Client: What is the target, and where does the antibody sit on it?

Consultant: It is ribosome-binding factor A from Mycoplasmatota. The site spans two helical stretches and a loop, and is rich in lysine. Structures and binding changes here are all predicted, not measured.

Client: The target sequence is: MYNIVMNQISLRKKENQVQHLVASILMHDITNVNIQEPVVMDVKLSSDLSYLKVFVTLSGNEQKGIIALNNSALYVRKILAKSLDWRKVPEVKFYLDEVTENGSRIDQILREIQNQK

The starting Fv, numbered sequentially along each chain, is: VH: EVQLQESGPSLVKPSQTLSLTCSVTGDSITSDAWSWIRKFPGNKLEYMGYIHSARYAEYHPSLKSRISITRDTSKNQYYLQLNSVTTEDTATYYCARHKFDYWGQGTSVTVSS VL: DIVLTQSPATLSVTPGDSVSLSCRASQSVDDYLHWYQQKSHESPRLLIKYASDLESGIPSRFSGSGSGTDFTLSINSVETEDFGMYFCQQSDDTPKTFGGGTKLEIK

This is the structural model for those sequences.
């Protein structure tokens, strides 16, 4: 039990660190007109550090904006590689964070579990 | 092979700004992130912060109000500014690649009237 | 801030002895704990990264172990060139922090 709590605490620390870093990258290092006022709402980091989900809101142009963010994902990962002192640098993917649709979030998580095989 | 070298004044008066330069050779400054660390009398090491792009640096919370880290890619250099220094800022200052695998030789700075 | 406590503060040994240096973290840092050597008038030198991974160019008499909160740097058969300061450093949480150091000196 204690090992599980310590692993979850360590993972949450890394999620907090990378959430702030990604927010900074989106503010300072990304210039694309299709990405309007991005705000990082939450992140999900896999426990083996291989995969990072970034949940964002955009003030407009959401469908084009999320495509533009994901087209920048390799560039974001390159900056993460310079800044993070981790064993592994995760692959990055951006998702729209829909405040009004808890069911949609649950469905997305379930589909990703099925796809991780 | 990556080499780092600090330069700047060895003596600074209280309340003034400490300005240091790190010159990097053997690698482009844009290919990595770069840190400042200092060692106080008594062998205490303190991480100060780093820079990874022209627009973003991150700082130790205790220094955030008076520190600035910047870079100049055309000179392959990055810089430390520490405002409003006191005698407690007397230390040896090191520049280092952010993973701390390459360090400069260090430069001794005394803050004294 | 994560506090790293190193012990002993000073360790006096004869060349040929085998020694262990301790670093204890105030909370778990997993294996994100690194070891450095600093000799007089020199900059720190990375020895071990991620608790146990020997840095390229470092003699195999150095080894590291531990995870979580308790870490050990071991030197098998100390050589005269090994005397100096040893620091641990964590990179699991911001800000990065260093231990207070252990001085390895000749008896």
């Amino acid at each position: 039990m204690y090992n599980i709590v310590m692993n979850q605490i360590s993972l949450r620390k890394k999620e907090n660190q990378v959430q702030h870093l990604v927010a900074s990258i989106l503010m300072h290092d990304i210039t694309n007109v299709n990405i309007q006022e991005p705000v990082v709402m939450d992140v999900k980091l896999s426990s083996d550090l291989s995969y990072l989900k970034v949940f964002v809101t955009l003030s407009g142009n959401e469908q084009k904006g999320i495509i533009a963010l994901n087209n920048s994902a390799l560039y974001v990962r390159k900056i993460l590689a310079k800044s993070l002192d981790w064993r592994k640098v995760p692959e990055v993917k951006f998702y729209l964070d829909e405040v009004t649709e808890n069911g949609s979030r649950i469905d997305q998580i379930l589909r990703e579990i099925q796809n991780q095989k | 092979e990556v080499q780092l070298q600090e330069s700047g004044p060895s003596l600074v008066k209280p309340s003034q700004t400490l300005s240091l330069t790190c010159s990097v050779t053997g690698d482009s400054i844009t290919s990595d992130a770069w840190s400042w660390i200092r060692k106080f009398p008594g062998n205490k090491l303190e991480y100060m912060g780093y820079i990874h792009s022209a627009r973003y640096a991150e700082y130790h919370p205790s220094l955030k109000s008076r520190i600035s880290i910047t870079r100049d890619t055309s000179k392959n250099q990055y810089y430390l500014q520490l405002n409003s220094v006191t005698t407690e800022d007397t230390a040896t200052y090191y520049c280092a690649r952010h993973k701390f695998d390459y360090w400069g030789q260090g430069t001794s700075v005394t803050v004294s009237s | 801030d994560i506090v790293l406590t190193q012990s002993p503060a000073t360790l006096s040994v004869t060349p040929g002895d085998s020694v262990s240096l301790s670093c204890r973290a105030s909370q778990s840092v997993d294996d994100y704990l690194h070891w450095y050597q600093q000799k007089s008038h020199e900059s720190p030198r990375l020895l071990i990264k991620y608790a146990s991974d020997l840095e390229s160019g470092i003699p195999s008499r150095f080894s590291g172990s531990g995870s979580g909160t308790d870490f050990t740097l071991s030197i098998n058969s100390v050589e005269t060139e090994d005397f100096g300061m040893y620091f641990c450093q964590q990179s699991d949480d911001t800000p990065k922090t260093f231990g207070g150091g252990t001085k390895l000196e000749i008896k």

Is VH A57M with VL D53Q/K96Y a tighter or looser binder than this starting template?

Consultant: Much looser, by prediction. In the template, VL K96 pairs with target D85 and VL D53 with target R87, while VH A57 has no steady contact. The mutant cannot be placed reliably, plausibly because it removes those charges.

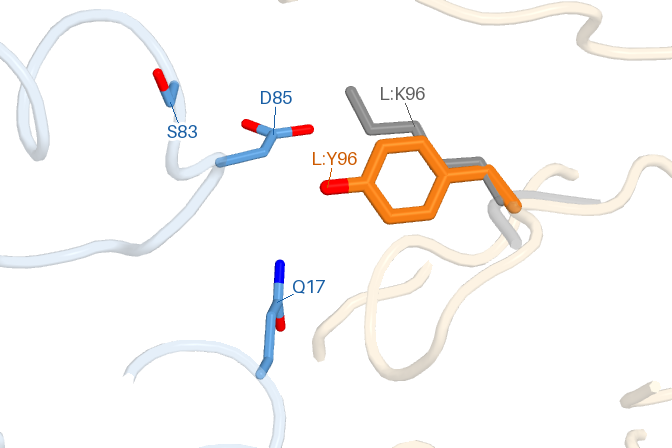
VL K96Y, overlaid on the template's pose near target Q17, S83 and D85, with the old side chain gray, the new orange and target residues blue. In every panel, a dashed line is a polar contact in that particular model; the description keeps to bonds found in a majority of the models.

Client: Might VH T30P/Y56E bind more poorly?

Consultant: Yes, poorer binding is expected. VH P30 keeps the backbone hydrogen bond to target K82. VH E56 still lies against target S24 and H28 and adds hydrogen bonds to them, but these may not repay losing the aromatic ring or stiffening CDR-H1.

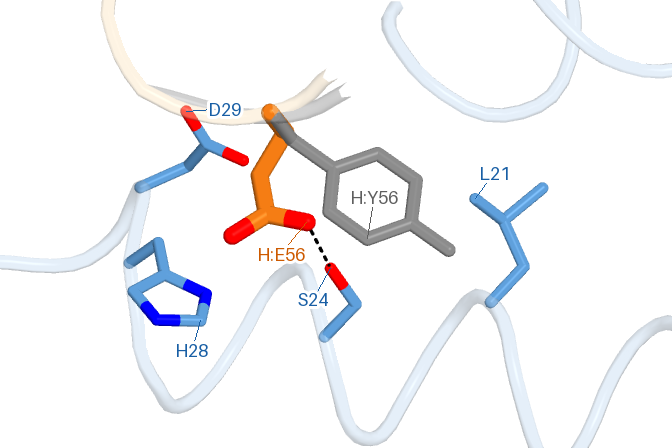
VH Y56E beside target L21, S24, H28 and D29.

Client: Does VL Q27V/D30N strengthen or weaken the complex?

Consultant: Neither, in the model, so the template stays. VL Q27 only grazes target K13, and valine loses that touch. VL N30 hydrogen-bonds to target S10 as aspartate does, suggesting this contact needs no charge.

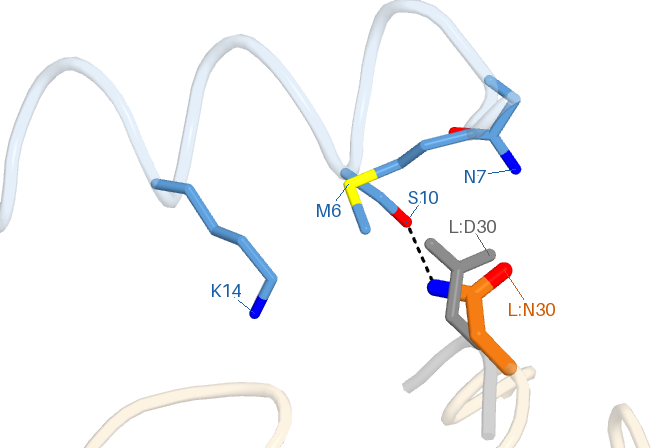
VL D30N near target S10 and K14.

Client: Would VH S53Q with VL L54S help or hurt?

Consultant: It is predicted to help, and becomes the template. VH S53 hydrogen-bonds to target D29; the longer glutamine instead lies against target I79 and K82. VH D32 gains a salt bridge to that lysine, while VH T30 loses its bond there and VH R71 no longer brings a like charge close. VL position 54 makes no steady contact either way, so the benefit probably comes from VH.

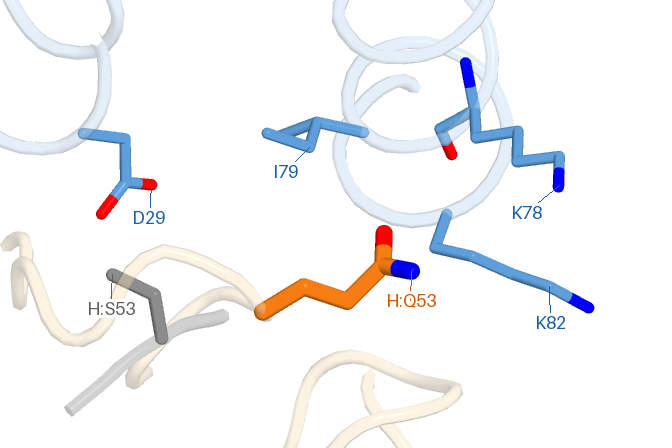
VH S53Q among target D29, K78, I79 and K82.

Client: VH A54S with VL D53Q would impair recognition. True?

Consultant: True, as computed. Serine adds a hydrogen bond to target D29, which the alanine merely rests against. But VL Q53 gives up the salt bridge to target R87, and contacts elsewhere with target S10, H20 and K82 slip. The mutations cannot be judged separately here.

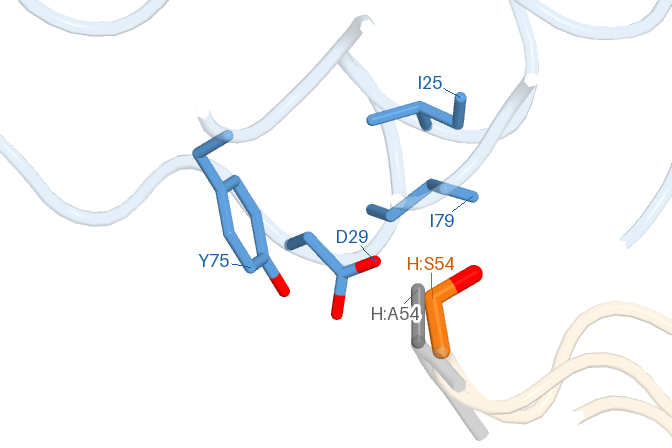
VH A54S near target I25, D29 and I79.

Client: Is VH E58D with VL Y50G tighter or looser?

Consultant: Far looser in prediction, with no dependable pose. VL Y50 lies along target D85, W86 and R87, bonding to their backbone, and glycine would strip away that ring. Shortening VH E58 may also cost its hydrogen bond to target H20.

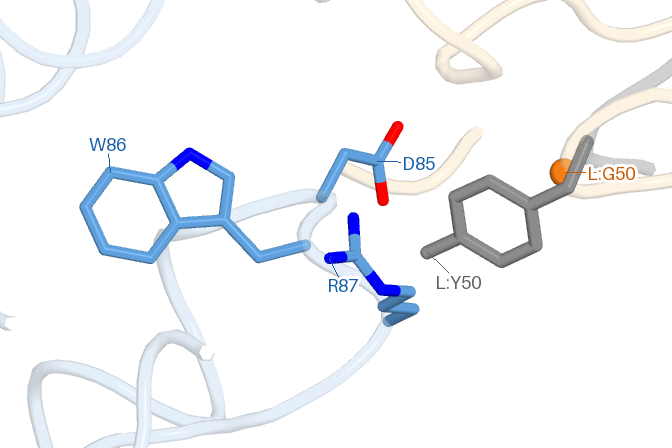
VL Y50G beside target D85, W86 and R87.

Client: Might VH H52N/A54S with VL A51V bind more poorly?

Consultant: No, it should bind better, and it becomes the template. VH H52 only brushes its target neighbours, whereas the smaller asparagine hydrogen-bonds to target S83, a plausible source of the gain. VH S54 still rests on target D29, and VL position 51 has no steady contact before or after. Elsewhere, VH Y56 shifts from target H28 toward L21, and VL D93 pairs with target K13.

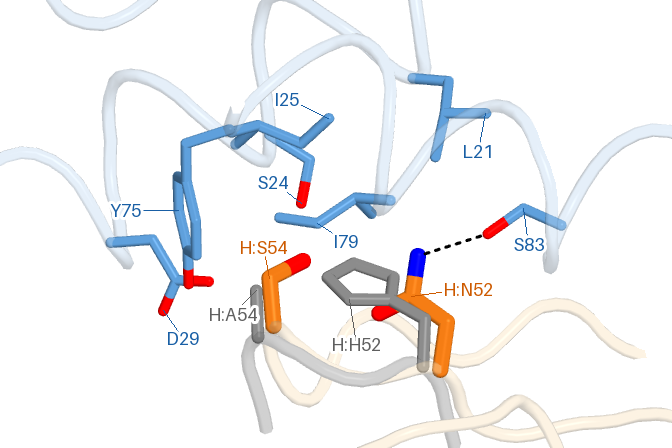
VH H52N/A54S near target I25, D29, I79 and S83.

Client: Does VH S54D with VL D92R strengthen or weaken the complex?

Consultant: It weakens the modelled complex greatly. VH D54 bonds to the backbone of target I25 but puts a negative charge beside target D29. VL R92 trades a salt bridge with target K14 for a hydrogen bond to target S10, and sits near the positive target K13. Repulsion at both places likely outweighs the new bonds.

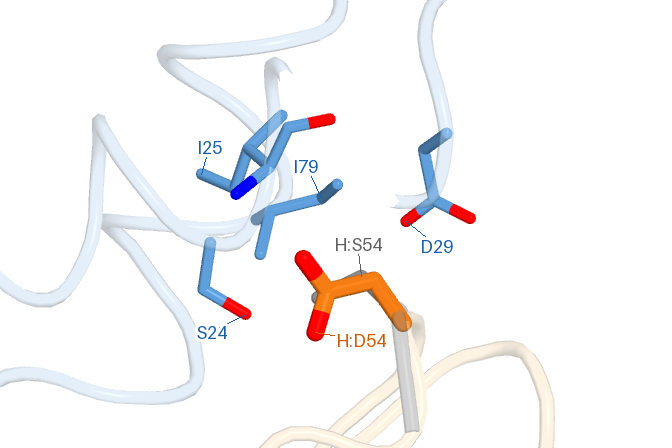
VH S54D beside target I25 and D29.

Client: Would VH S31E/Q53Y with VL Y50H help or hurt?

Consultant: It is expected to hurt badly, and no convincing pose emerges. VH S31 just skims target K82, but VH Q53 fits against target I79 and K82 and bonds to the backbone of target K78. Tyrosine may be too bulky there, and VL H50 may not reproduce its predecessor's hold on the target loop.

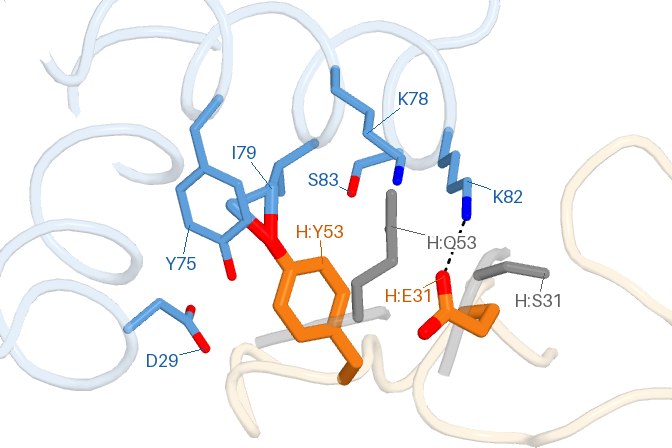
VH S31E/Q53Y near target K78, I79 and K82.

Client: VH Q53S with VL D53E would impair recognition. True?

Consultant: True, and severely, by prediction. VL E53 keeps the salt bridge to target R87. Serine, however, hardly reaches target I79 and loses glutamine's contacts with target K78 and K82. VH A33 and K99 also stop packing against that lysine, so I suspect the VH mutation.

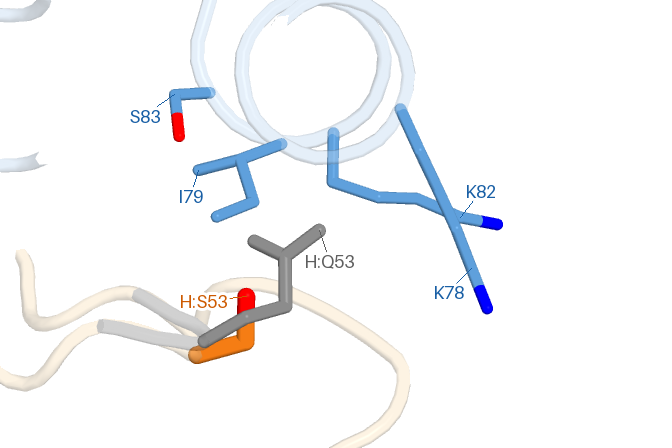
VH Q53S near target K78, I79 and K82.

Client: Is VH D32E with VL D53K/S91Y tighter or looser?

Consultant: Predicted to be much looser, without a trustworthy pose. VL K53 would face target R87 with a like charge instead of a salt bridge. Tyrosine could crowd target D85, where the small VL S91 sits, and lengthening VH D32 could disturb its pairing with target K82.

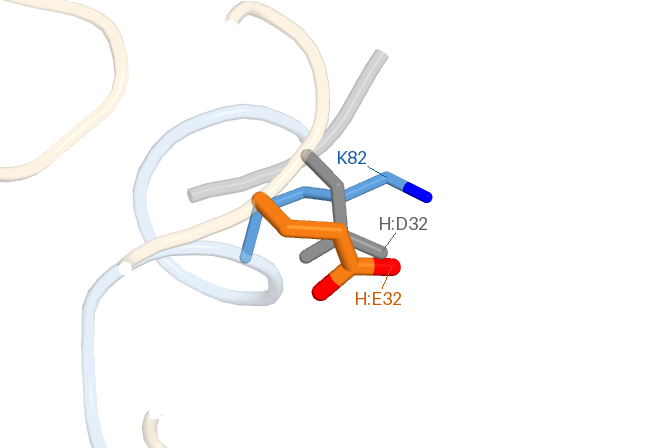
VH D32E beside target K82.

Client: Might VH Q53S/S54A bind more poorly?

Consultant: Yes, far poorer binding is expected. Alanine keeps contact with target D29 and adds target I25, but serine again lets go of target K78 and K82, and the neighbouring packing on that lysine fades. Both mutants with VH Q53S share this pattern, which argues for glutamine's reach.

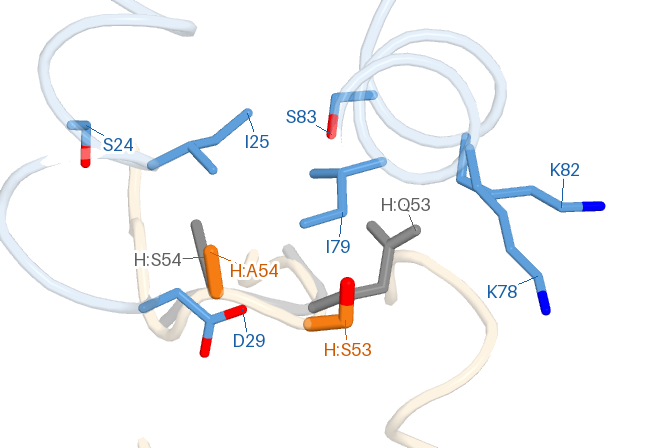
VH Q53S/S54A among target I25, D29, K78, I79 and K82.

Client: Does VH Y50G/R55E with VL D92A strengthen or weaken the complex?

Consultant: It weakens it sharply in the prediction, leaving the pose uncertain. Glycine removes the ring resting on target S83, and alanine removes the acid paired with target K14. VH R55 has no steady contact, making its mutation the less obvious suspect.

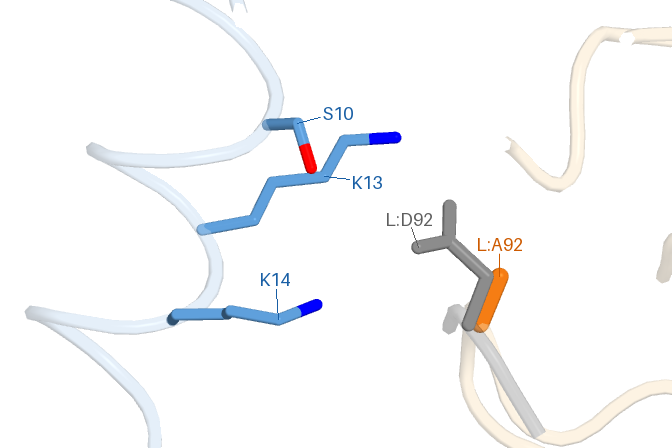
VL D92A near target S10, K13 and K14.

Client: Would VH Y50Q with VL Y32E help or hurt?

Consultant: It should hurt considerably. Glutamine scarcely meets target S83, where the tyrosine packs. VL E32 gains a salt bridge to target K14 and still touches target W86, but loses tyrosine's contacts with target D85 and R87. VH N52 and Q53 also lose their hydrogen bonds. A new charge pair seems poor compensation for the rings.

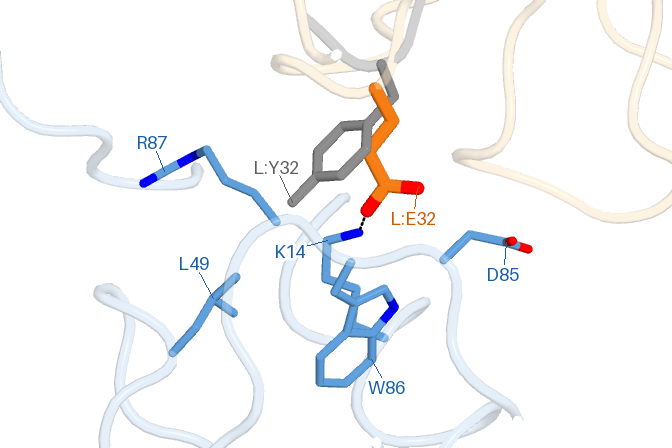
VL Y32E among target K14, D85, W86 and R87.

Client: VH H98R with VL D93L would impair recognition. True?

Consultant: True; the computed loss is large and the pose unresolved. VH H98 nestles against target S83 and bonds to its backbone, a spot that may not accept a long, positive arginine. Leucine cannot replace the salt bridge from VL D93 to target K13.

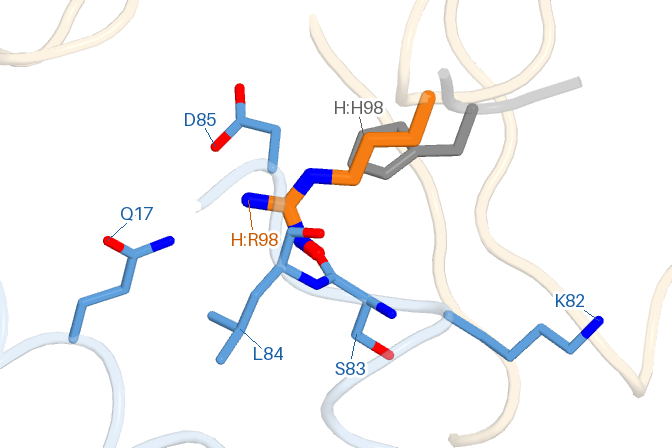
VH H98R near target K82, S83, L84 and D85.

Client: Is VH A57T with VL S91V tighter or looser?

Consultant: Tighter, by prediction, and it becomes the template. VH position 57 stays without a steady contact, and VL V91 packs against target D85 as serine does. Valine may fill the space better, but the contacts do not explain the gain.

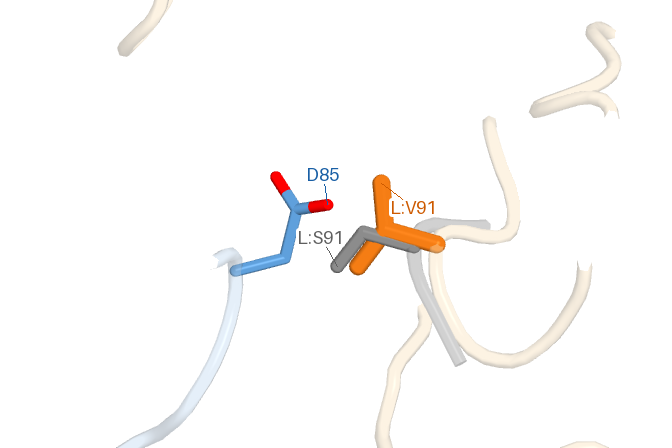
VL S91V beside target D85.

Client: Might VH R55N with VL D53Q/E55V bind more poorly?

Consultant: No, binding should be similar, and the template stays. Neither position 55 has a steady contact before or after. VL Q53 loses the salt bridge to target R87, so that bridge is either dispensable here or offset by the other mutations.

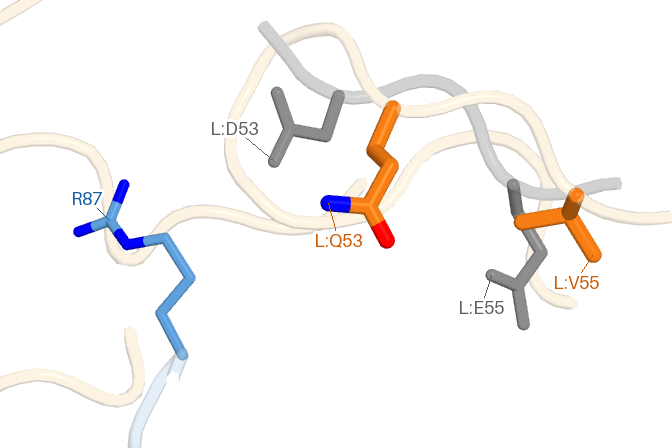
VL D53Q/E55V near target R87.

Client: Which design is best overall?

Consultant: The one carrying VH H52N/S53Q/A54S/A57T and VL A51V/L54S/S91V. It is predicted to bind far better than the start, with a confidently modelled interface. Its sequence is: VH: EVQLQESGPSLVKPSQTLSLTCSVTGDSITSDAWSWIRKFPGNKLEYMGYINQSRYTEYHPSLKSRISITRDTSKNQYYLQLNSVTTEDTATYYCARHKFDYWGQGTSVTVSS VL: DIVLTQSPATLSVTPGDSVSLSCRASQSVDDYLHWYQQKSHESPRLLIKYVSDSESGIPSRFSGSGSGTDFTLSINSVETEDFGMYFCQQVDDTPKTFGGGTKLEIK

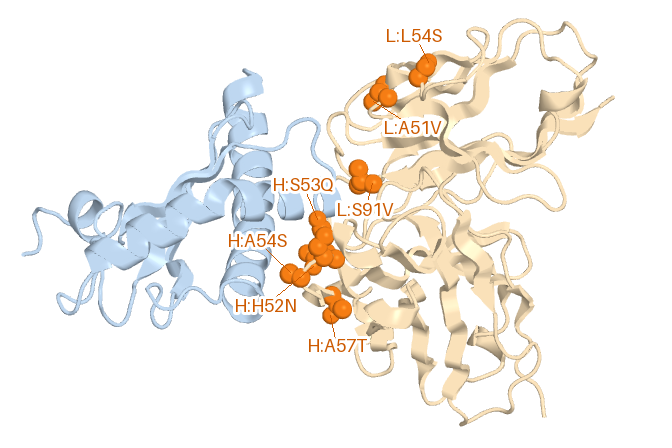
The final complex, with the target pale blue, the binder pale orange and side chains that differ from the start as orange spheres.

Client: So what does this target want from a binder?

Consultant: The predictions favor surrounding target K82 with an acid at VH 32, a small alanine at VH 33 and a glutamine at VH 53 that also reaches target K78 and I79. Target S83 suits VH Y50 and H98 for packing and VH N52 for a hydrogen bond, while VH Y56 covers target L21 and S24.

On the target loop from D85 to R87, they favor aromatic rings at VL 32 and 50, compact valine at VL 91 and lysine at VL 96. Acids at VL 92 and 93 match target K14 and K13. Those at VL 31 and 53 meet target R87, though the latter appears less essential.

Most of this is inferred from combined mutations, but the predictions argue against removing interface tyrosines, shortening VH Q53, forcing bulk into VL 91 or VH 98, and placing an acid beside target D29 or a base beside target K13, K14 or R87.